# Reading a Binder's Interface, One Swap at a Time

The surface in question is a patch of strands and loops on a DUF1801 domain-containing protein from Mycoplasmatota. Its middle offers the rings of Tyr41 and Tyr66 beside Met55. Arg43 sits close by, Lys51, Lys60, Lys85 and Lys88 add more positive charge, and Gly57, Gly58 and Gly59 leave backbone exposed.

The binder is a 77-residue miniprotein that covers this patch with its first and third helices, helped by a few loop residues. Each design below changes the current lead, and its swaps are kept only if the whole design is predicted to bind better. Structures and outcomes alike are computed, not measured: every effect on binding comes from a structure prediction model's scoring of the interface.

Target: MSYSSIADYRLTLTEEQIWWFDHVRDYVLQKYPTLSFTLSYQRPMFKIKPKLFLMLGGGKNHFSIYTTDFDYVNTWKEKKIPGLKFGKSAVLFPLNKKEMITLAYQMCDEVIYRAN

Starting binder: DEELEPGELTPQEEEDTQILINHLYDLAERSRSEEVRERFRAIIANLEENPQRYGPYIEDRLFIAAVEIDQAIEAEQ

Predicted structure:
Amino acid sequence: MSYSSIADYRLTLTEEQIWWFDHVRDYVLQKYPTLSFTLSYQRPMFKIKPKLFLMLGGGKNHFSIYTTDFDYVNTWKEKKIPGLKFGKSAVLFPLNKKEMITLAYQMCDEVIYRAN
Amino acid sequence: DEELEPGELTPQEEEDTQILINHLYDLAERSRSEEVRERFRAIIANLEENPQRYGPYIEDRLFIAAVEIDQAIEAEQ
């Protein structure tokens, strides 16, 4: 089975994951209303420019933001912020630490800023 | 690799993971090169074999693979 829309993907999320998803979605769309926000790779994705993306995904204990700006993710890795986990393309925010939502906003802003 | 943290995926995460894996197979089949298709089939199959090996990082691996597949196909254009 595959998702047909961002709304269909959102229906699969838990209440904690929805809180993170909705806050990030609303922040980015309100601040950057011209960004494409579509289902891509079967996940919600902001397409900032060719080959530069912000993809959103929920997990058991985390909310993840993925980007093709791997160098940017490495700069966050070096900050050693307690509670955050990192993949090559991702910052994983712990669902139970909602105060970290401002860090998710910062990541989105900075990835978009670096595109310019 | 520091992002290897074995862990149990929820049934929802397993389903979401398989949906993305199936999508990656579809992406790889779009290549006009048999060599490219075979390469990415092998990469995807490795991830599909034991997604629990990567725990919360399985989608990071799948996202990277998706980007690589798209880049390889774009290079064919």

## 1. E8L

This design changed one loop residue ahead of the first helix, and the swap is predicted to be tolerated, with no real change. The binder's Glu8 only grazed the target's Lys60, and Leu8 had no lasting contact at all. Losing a charge that did so little probably cost little. The starting binder remained the current lead.

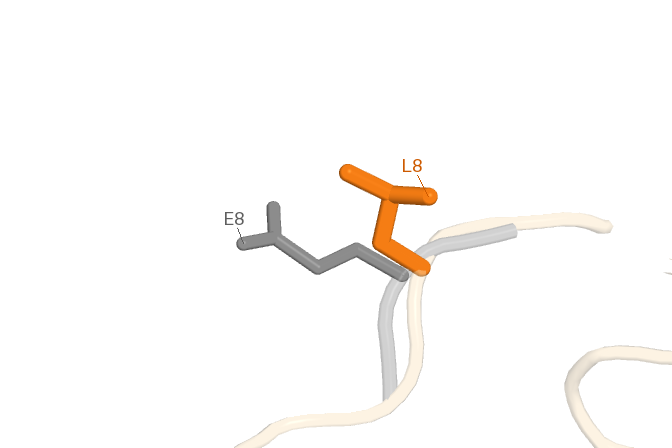
Close-up of E8L, old side chain gray and new one orange; target residues are blue in these views, but none is near enough to be drawn here. Each close-up shows one of several predicted models, with close polar atoms joined by dashes; the text counts only contacts that most of the models share.

## 2. E13K

Position 13 is on the first helix, facing the target's glycine strand. Reversing its charge left predicted binding about level. Glu13 had rested against Gly59 and Lys60 and hydrogen-bonded to the backbone of Lys60. Lys13 kept Gly59 and bonded to the backbone of Gly58 instead, while the binder's Asp16 gained a salt bridge with Arg43. Those gains may offset the new lysine's like charge near Arg43. The lead did not change.

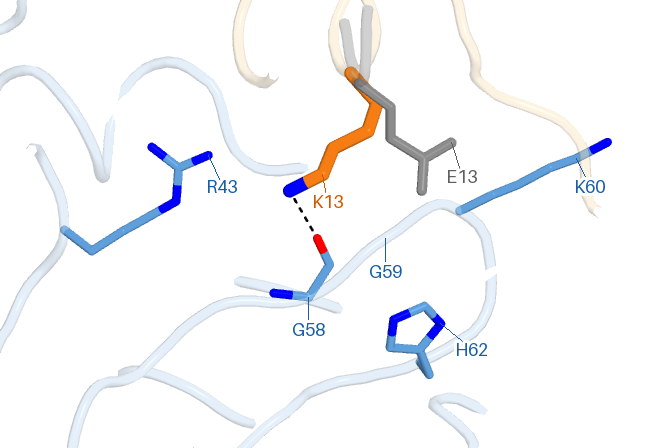
Close-up of E13K near the target's Arg43, Gly58, Gly59, Lys60 and His62.

## 3. D70E

Here the third helix gained a slightly longer acid, and the calculation strongly disfavored it. Glu70 still hydrogen-bonded to the target's Tyr41 and lay against it, just as Asp70 had. The losses were elsewhere: Gln12 dropped its bond to the backbone of Thr12, Phe63 left Thr67, and Val67 left Thr68. The extra length may have disturbed the fit around it, though the contacts don't fully explain so large a drop. Asp70 stayed.

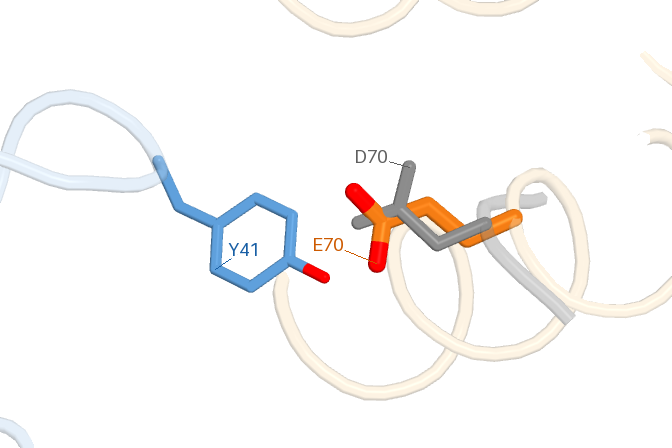
Close-up of D70E beside the target's Tyr41.

## 4. D16N, I19S and A66L

Two swaps on the first helix and one on the third made a design predicted to bind far more weakly than the lead. Asn16 kept the hydrogen bonds to Tyr3 and Arg43. Ile19 had rested on Met1, Tyr3 and Gln42, which Ser19 only grazed. Leu66 still met Tyr41, but Phe63 and Asp70 lost their contact with that ring. The small, polar serine probably gave up useful greasy contact, although the three swaps can't be separated. None was kept.

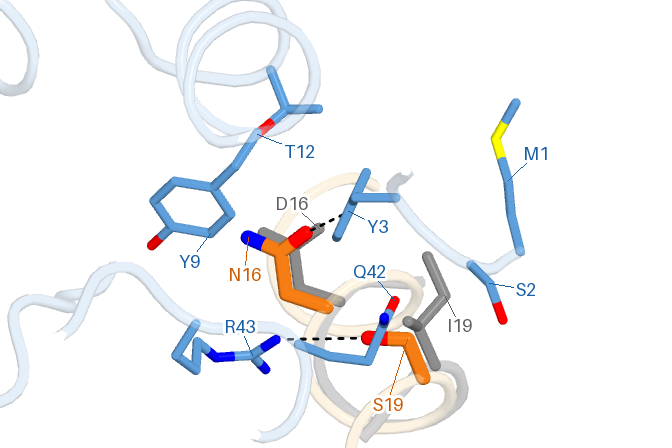
Close-up of D16N and I19S near the target's Met1, Tyr3, Gln42 and Arg43.

## 5. A66D

Changed alone, position 66 on the third helix went from small and nonpolar to charged, a swap predicted to be severely damaging. Both Ala66 and Asp66 touched the target's Tyr41, but with aspartate the binder shifted on the surface. Gln12 lost its bond to the backbone of Thr12, Asp16 its backbone bond to Arg43, and Leu27 its contact with Tyr41. A charge pressed against an aromatic ring is a likely cause. Ala66 remained.

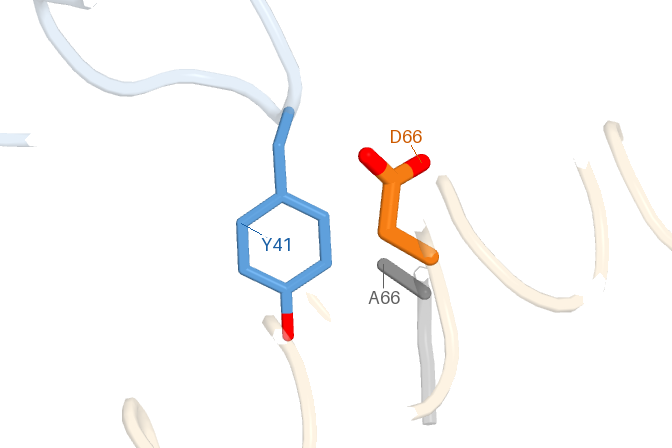
Close-up of A66D beside the target's Tyr41.

## 6. Y57Q

Position 57 opens the third helix, at the Phe86 end of the site. With glutamine there, the design underperformed the lead in silico. Tyr57 had lain across the target's Phe86, Gly87 and Leu92, and Gln57 held none of them. New contacts from Leu4 to Lys85 and Ile64 to Ser89 did not make up the difference. A polar chain without a ring is probably a poor partner for Phe86 and Leu92. The tyrosine stayed.

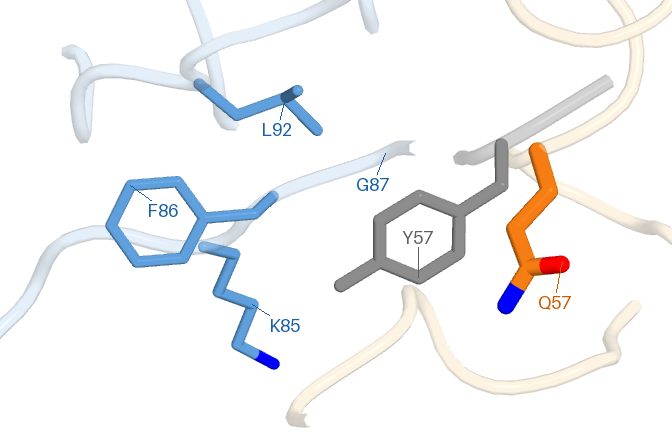
Close-up of Y57Q near the target's Lys85, Phe86, Gly87 and Leu92.

## 7. Y57N

The same tyrosine was next replaced by asparagine, and predicted binding was again weaker. Asn57 grazed Phe86, Gly87 and Leu92 where Tyr57 had rested firmly, and Gln12 lost its bond to the backbone of Thr12. Asparagine is shorter and more polar than tyrosine, which likely explains the thinner contact. The lead kept Tyr57.

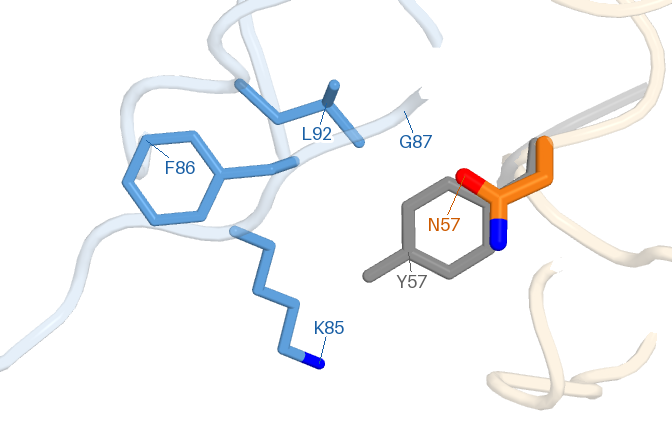
Close-up of Y57N near the target's Lys85, Phe86, Gly87 and Leu92.

## 8. E13R, E59P and E74K

This design replaced three glutamates, one on the first helix and two on the third, and is predicted to be far worse than the lead. The model could not place the binder reliably, so the new contacts can't be read. In the lead, Glu59 formed a salt bridge with the target's Arg43 and Glu74 one with Lys51, while Glu13 lay by Lys60. Removing so much negative charge from a basic surface may be the trouble, but no single swap can be blamed. All three were dropped.

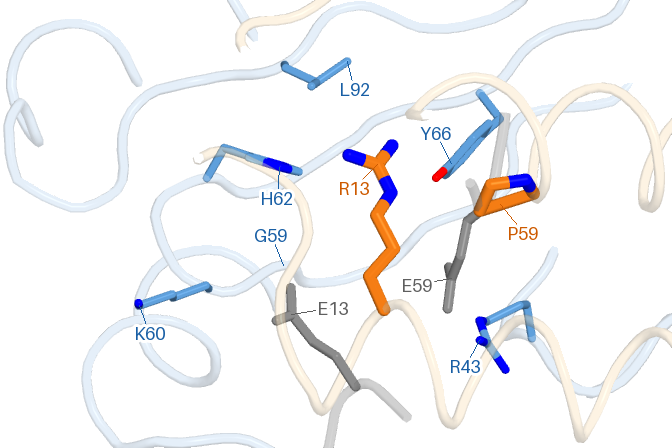
Close-up of E13R and E59P near the target's Arg43, Gly59, Lys60 and Tyr66.

## 9. E13T, I19F and F63L

With two changes on the first helix and one on the third, this design fell far behind the lead in the calculation. Thr13 lost Glu13's contacts with Gly59 and Lys60. Phe19 still covered Met1 and Tyr3, adding Ser2 but leaving Gln42. Phe63 had spanned Tyr41, Met55, Tyr66, Thr67, Thr68 and Ser89; Leu63 kept the first three and added Phe53, but lost the rest. Trading a broad ring for a smaller side chain may have hurt, though the swaps came together. The lead stood.

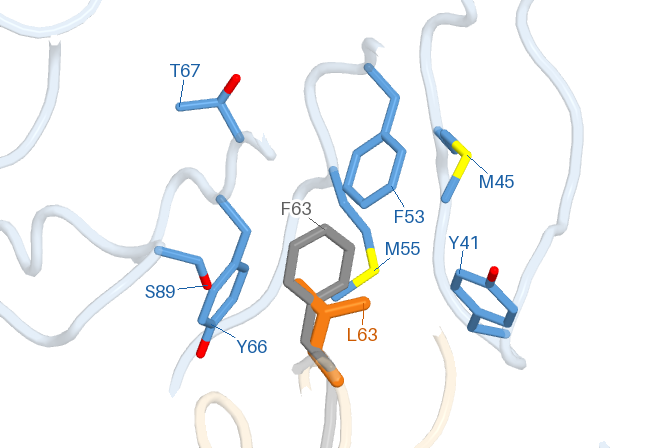
Close-up of F63L near the target's Tyr41, Phe53, Met55, Tyr66 and Thr67.

## 10. H23Y

This swap traded one ring for another on the first helix, and the calculation saw no meaningful difference. Tyr23 rested on the target's Tyr41 and Gln42 exactly as His23 had, though Leu27 lost its touch on Tyr41. Either aromatic side chain probably suits a neighbor like Tyr41. His23 was retained.

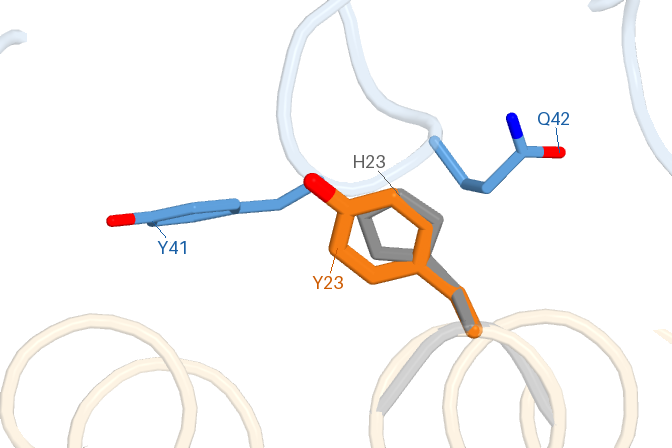
Close-up of H23Y near the target's Tyr41 and Gln42.

## 11. E2Q

Near the binder's start, this swap removed a negative charge and is predicted to be neutral. Glu2 had only brushed the target's Lys77, and Gln2 only brushed Phe86. Gln12 also lost its bond to the backbone of Thr12. With so faint a contact before and after, the charge probably mattered little. Glu2 stayed.

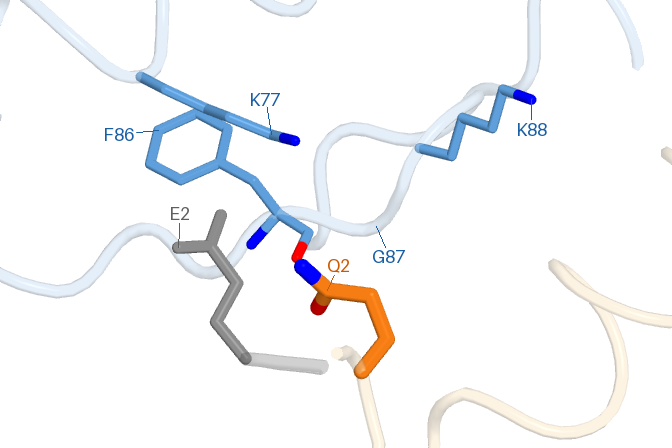
Close-up of E2Q, the old binder laid onto the new pose, near the target's Lys77, Phe86, Gly87 and Lys88.

## 12. Y57F, E59F and V67Y

Three swaps on the third helix gave a design that is disfavored by the calculation. Phe57 kept all of Tyr57's contacts, and Tyr67 held Thr68 while adding Phe70. Phe59 still lay against Arg43 and Tyr66, but without Glu59's salt bridge to Arg43. Glu8 gained a salt bridge with Lys60, while Glu13 lost its hold on Gly59 and on the backbone of Lys60. The missing charge opposite Arg43 is a plausible cause, not a proven one. The lead was unchanged.

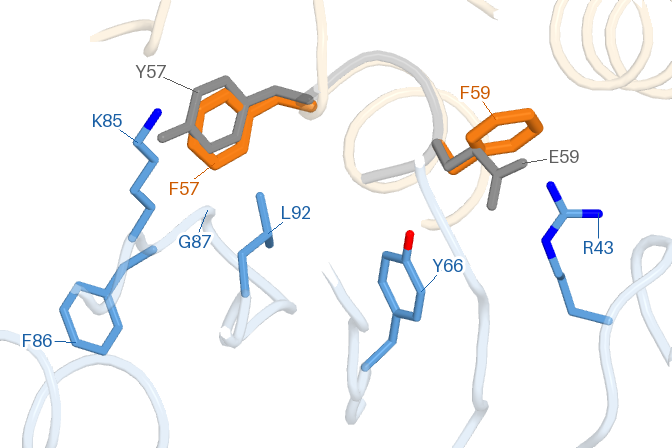
Close-up of Y57F and E59F near the target's Arg43, Tyr66, Phe86 and Leu92.

## 13. L20Q

On the first helix, a greasy side chain gave way to a polar one, and this design outperformed the lead in silico. Leu20 had rested on the target's Tyr41 and Arg43. Gln20 let go of Tyr41 but hydrogen-bonded to Arg43 while still lying against it. Asp16 also gained a salt bridge with Arg43, in place of its backbone bond there. Glutamine can pair with a charged arginine in a way leucine can't, which probably helped. With Gln20, this became the current lead.

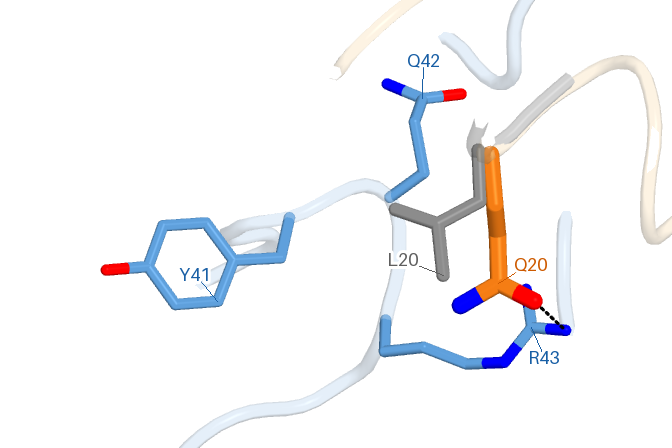
Close-up of L20Q near the target's Tyr41, Gln42 and Arg43.

## 14. Q20F

The new glutamine was replaced by phenylalanine, and predicted binding held level with the lead. Phe20 gave up the hydrogen bond to Arg43 but spread over Tyr41, Arg43 and Met55. Nearby, Asp16 lost its salt bridge with Arg43 and regained its backbone bond, while Glu5 formed a salt bridge with Lys85. Broad aromatic contact may compensate for the lost polar one. Gln20 stayed in the lead.

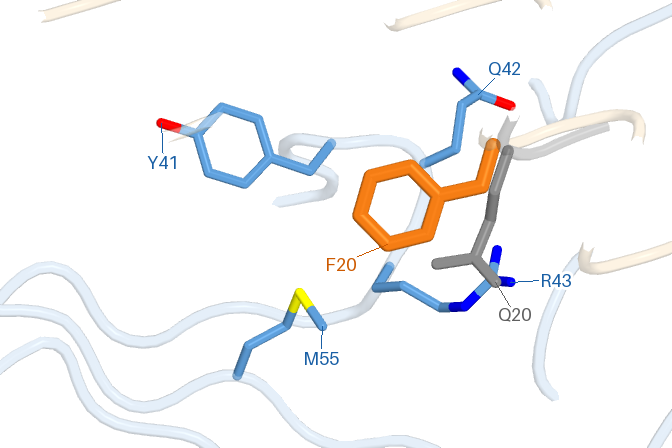
Close-up of Q20F near the target's Tyr41, Gln42, Arg43 and Met55.

## 15. Q20F, E59D and Q71M

This design joined the previous swap to two on the third helix, and is predicted to be much weaker than the lead. Asp59 kept the salt bridge with Arg43 and the contact with Tyr66, but lost Gly57 and the hydrogen bonds to Tyr66 and the backbone of Gly58. Phe20 now met only Tyr41, while Met71 newly reached Lys51. Since Q20F alone was neutral, suspicion falls on the other swaps or the combination; aspartate may simply be too short. Nothing was carried forward.

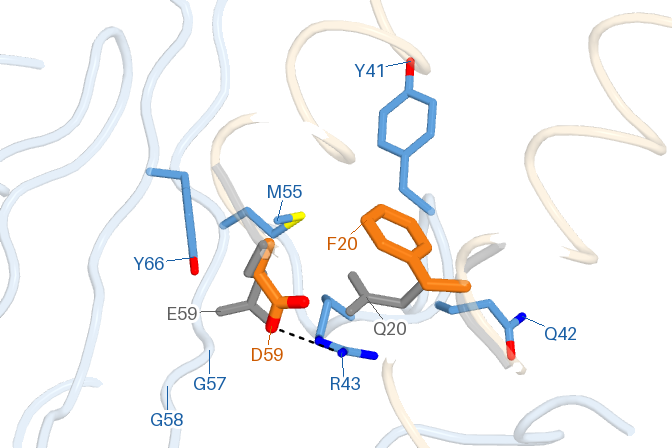
Close-up of E59D and Q20F near the target's Tyr41, Arg43, Gly57, Gly58 and Tyr66.

## 16. D60E, F63Q and I64N

Three neighbors on the third helix changed together, and the calculation rated the result far below the lead. The binder's placement was too uncertain to read new contacts. In the lead, Asp60 hydrogen-bonded to Ser89 and to the backbones of Lys88 and Ser89, Phe63 covered the patch from Tyr41 to Ser89, and Ile64 rested on Lys88. Replacing two greasy side chains with polar ones probably weakened the center, though the shares can't be divided. The lead kept all three originals.

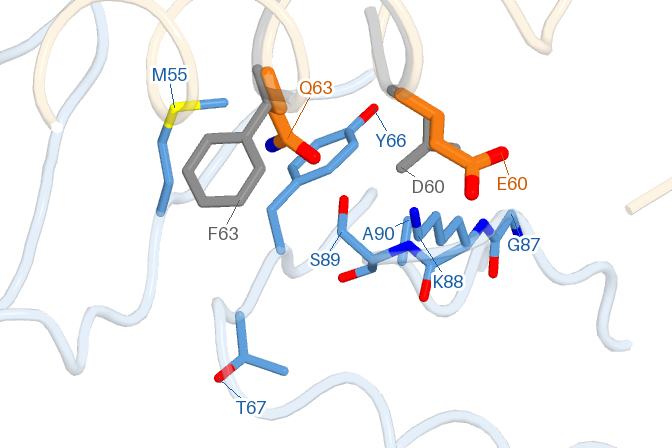
Close-up of F63Q and D60E, laid onto the earlier design's pose, near the target's Met55, Tyr66, Gly87, Lys88 and Ser89.

## 17. G7E, H23F and Y57M

One loop swap and one on each of the two contacting helices made a design with weaker predicted binding than the lead. Glu7 gained a hydrogen bond to the target's Asn61, and Phe23 matched His23's contacts with Tyr41 and Gln42. Met57 held Phe86 and Leu92 but lost Lys85. Methionine is greasy but has no ring, which may be the weak point, though the design doesn't isolate it. The lead carried on unchanged.

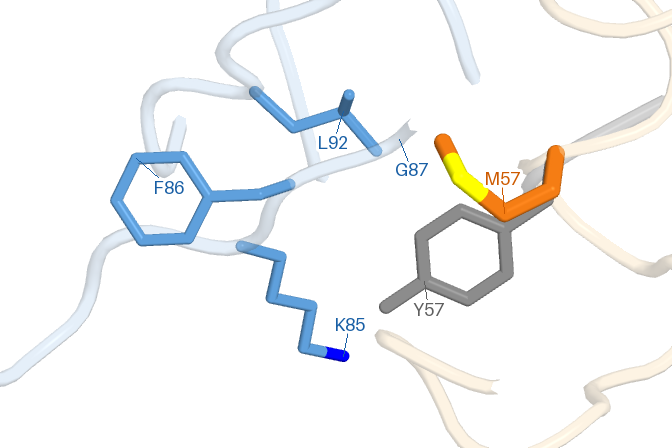
Close-up of Y57M near the target's Lys85, Phe86, Gly87 and Leu92.

## 18. G7R, D16S and H23F

This design changed a loop residue and two positions on the first helix, and together the swaps are predicted to be advantageous. Arg7 only skimmed Lys60 and His62. Ser16 gave up Asp16's salt bridge with Arg43 and its contacts with Tyr3, but bonded to Arg43 through both side chain and backbone. Phe23 again rested on Tyr41 and Gln42. Elsewhere, Glu5 gained a salt bridge with Lys85, a pairing of opposite charges that may have helped. The contacts don't show which swap mattered most. All three joined Gln20 in the new lead.

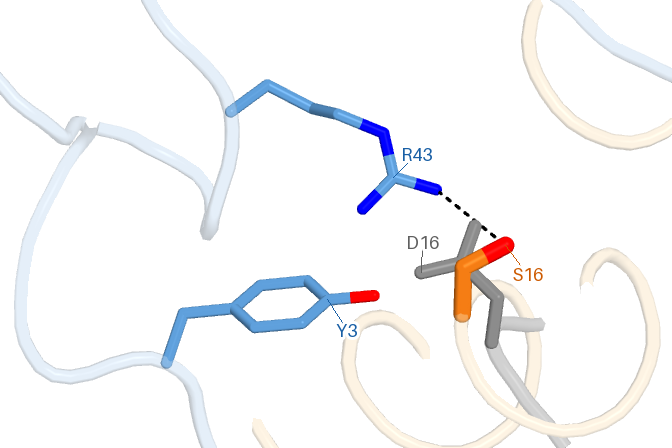
Close-up of D16S near the target's Tyr3 and Arg43.

## What this target wants from a binder

That last design is the overall best, predicted to bind far better than the starting binder. It carries G7R, D16S, L20Q and H23F.

Final binder: DEELEPRELTPQEEESTQIQINFLYDLAERSRSEEVRERFRAIIANLEENPQRYGPYIEDRLFIAAVEIDQAIEAEQ

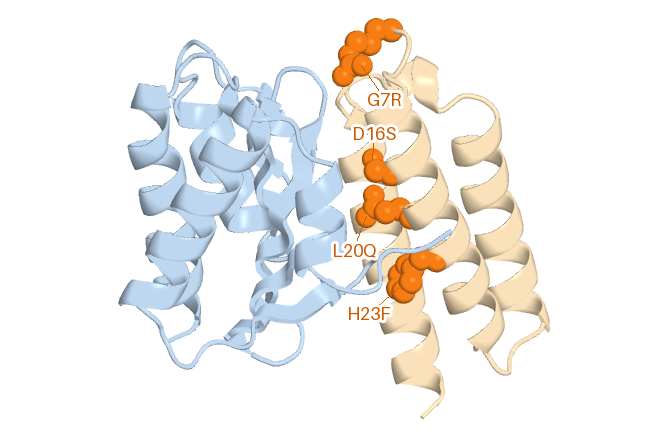
The whole final complex, target pale blue and binder pale orange, with the side chains that differ from the start shown as orange spheres.

The predictions favor a greasy, aromatic center ringed by well-placed polar and acidic groups. The clearest lessons come from swaps made alone. Position 57 wants tyrosine against Phe86 and Leu92, since glutamine and asparagine both weakened predicted binding. Beside Tyr41, position 66 should stay small and uncharged, and position 70 should stay aspartate, because even glutamate was heavily penalized. At position 20, glutamine facing Arg43 beat leucine, and phenylalanine matched it. Position 23 accepts different rings.

Other lessons are likely but less certain, because the swaps came in groups. Phe63 appears to anchor the center, with Ile19 and Ile64 adding greasy contact around it. Glu59 seems best kept whole for Arg43 and the glycine strand, and Asp60 for Ser89 and the nearby backbone. Glu5 and Glu74 suit Lys85 and Lys51. Position 16 can hold serine or aspartate near Arg43.

The edges are more forgiving: single swaps at positions 2, 8 and 13 changed little. What to avoid is polar replacements in the greasy center, charge pressed against Tyr41, and the wholesale loss of acids facing this basic surface.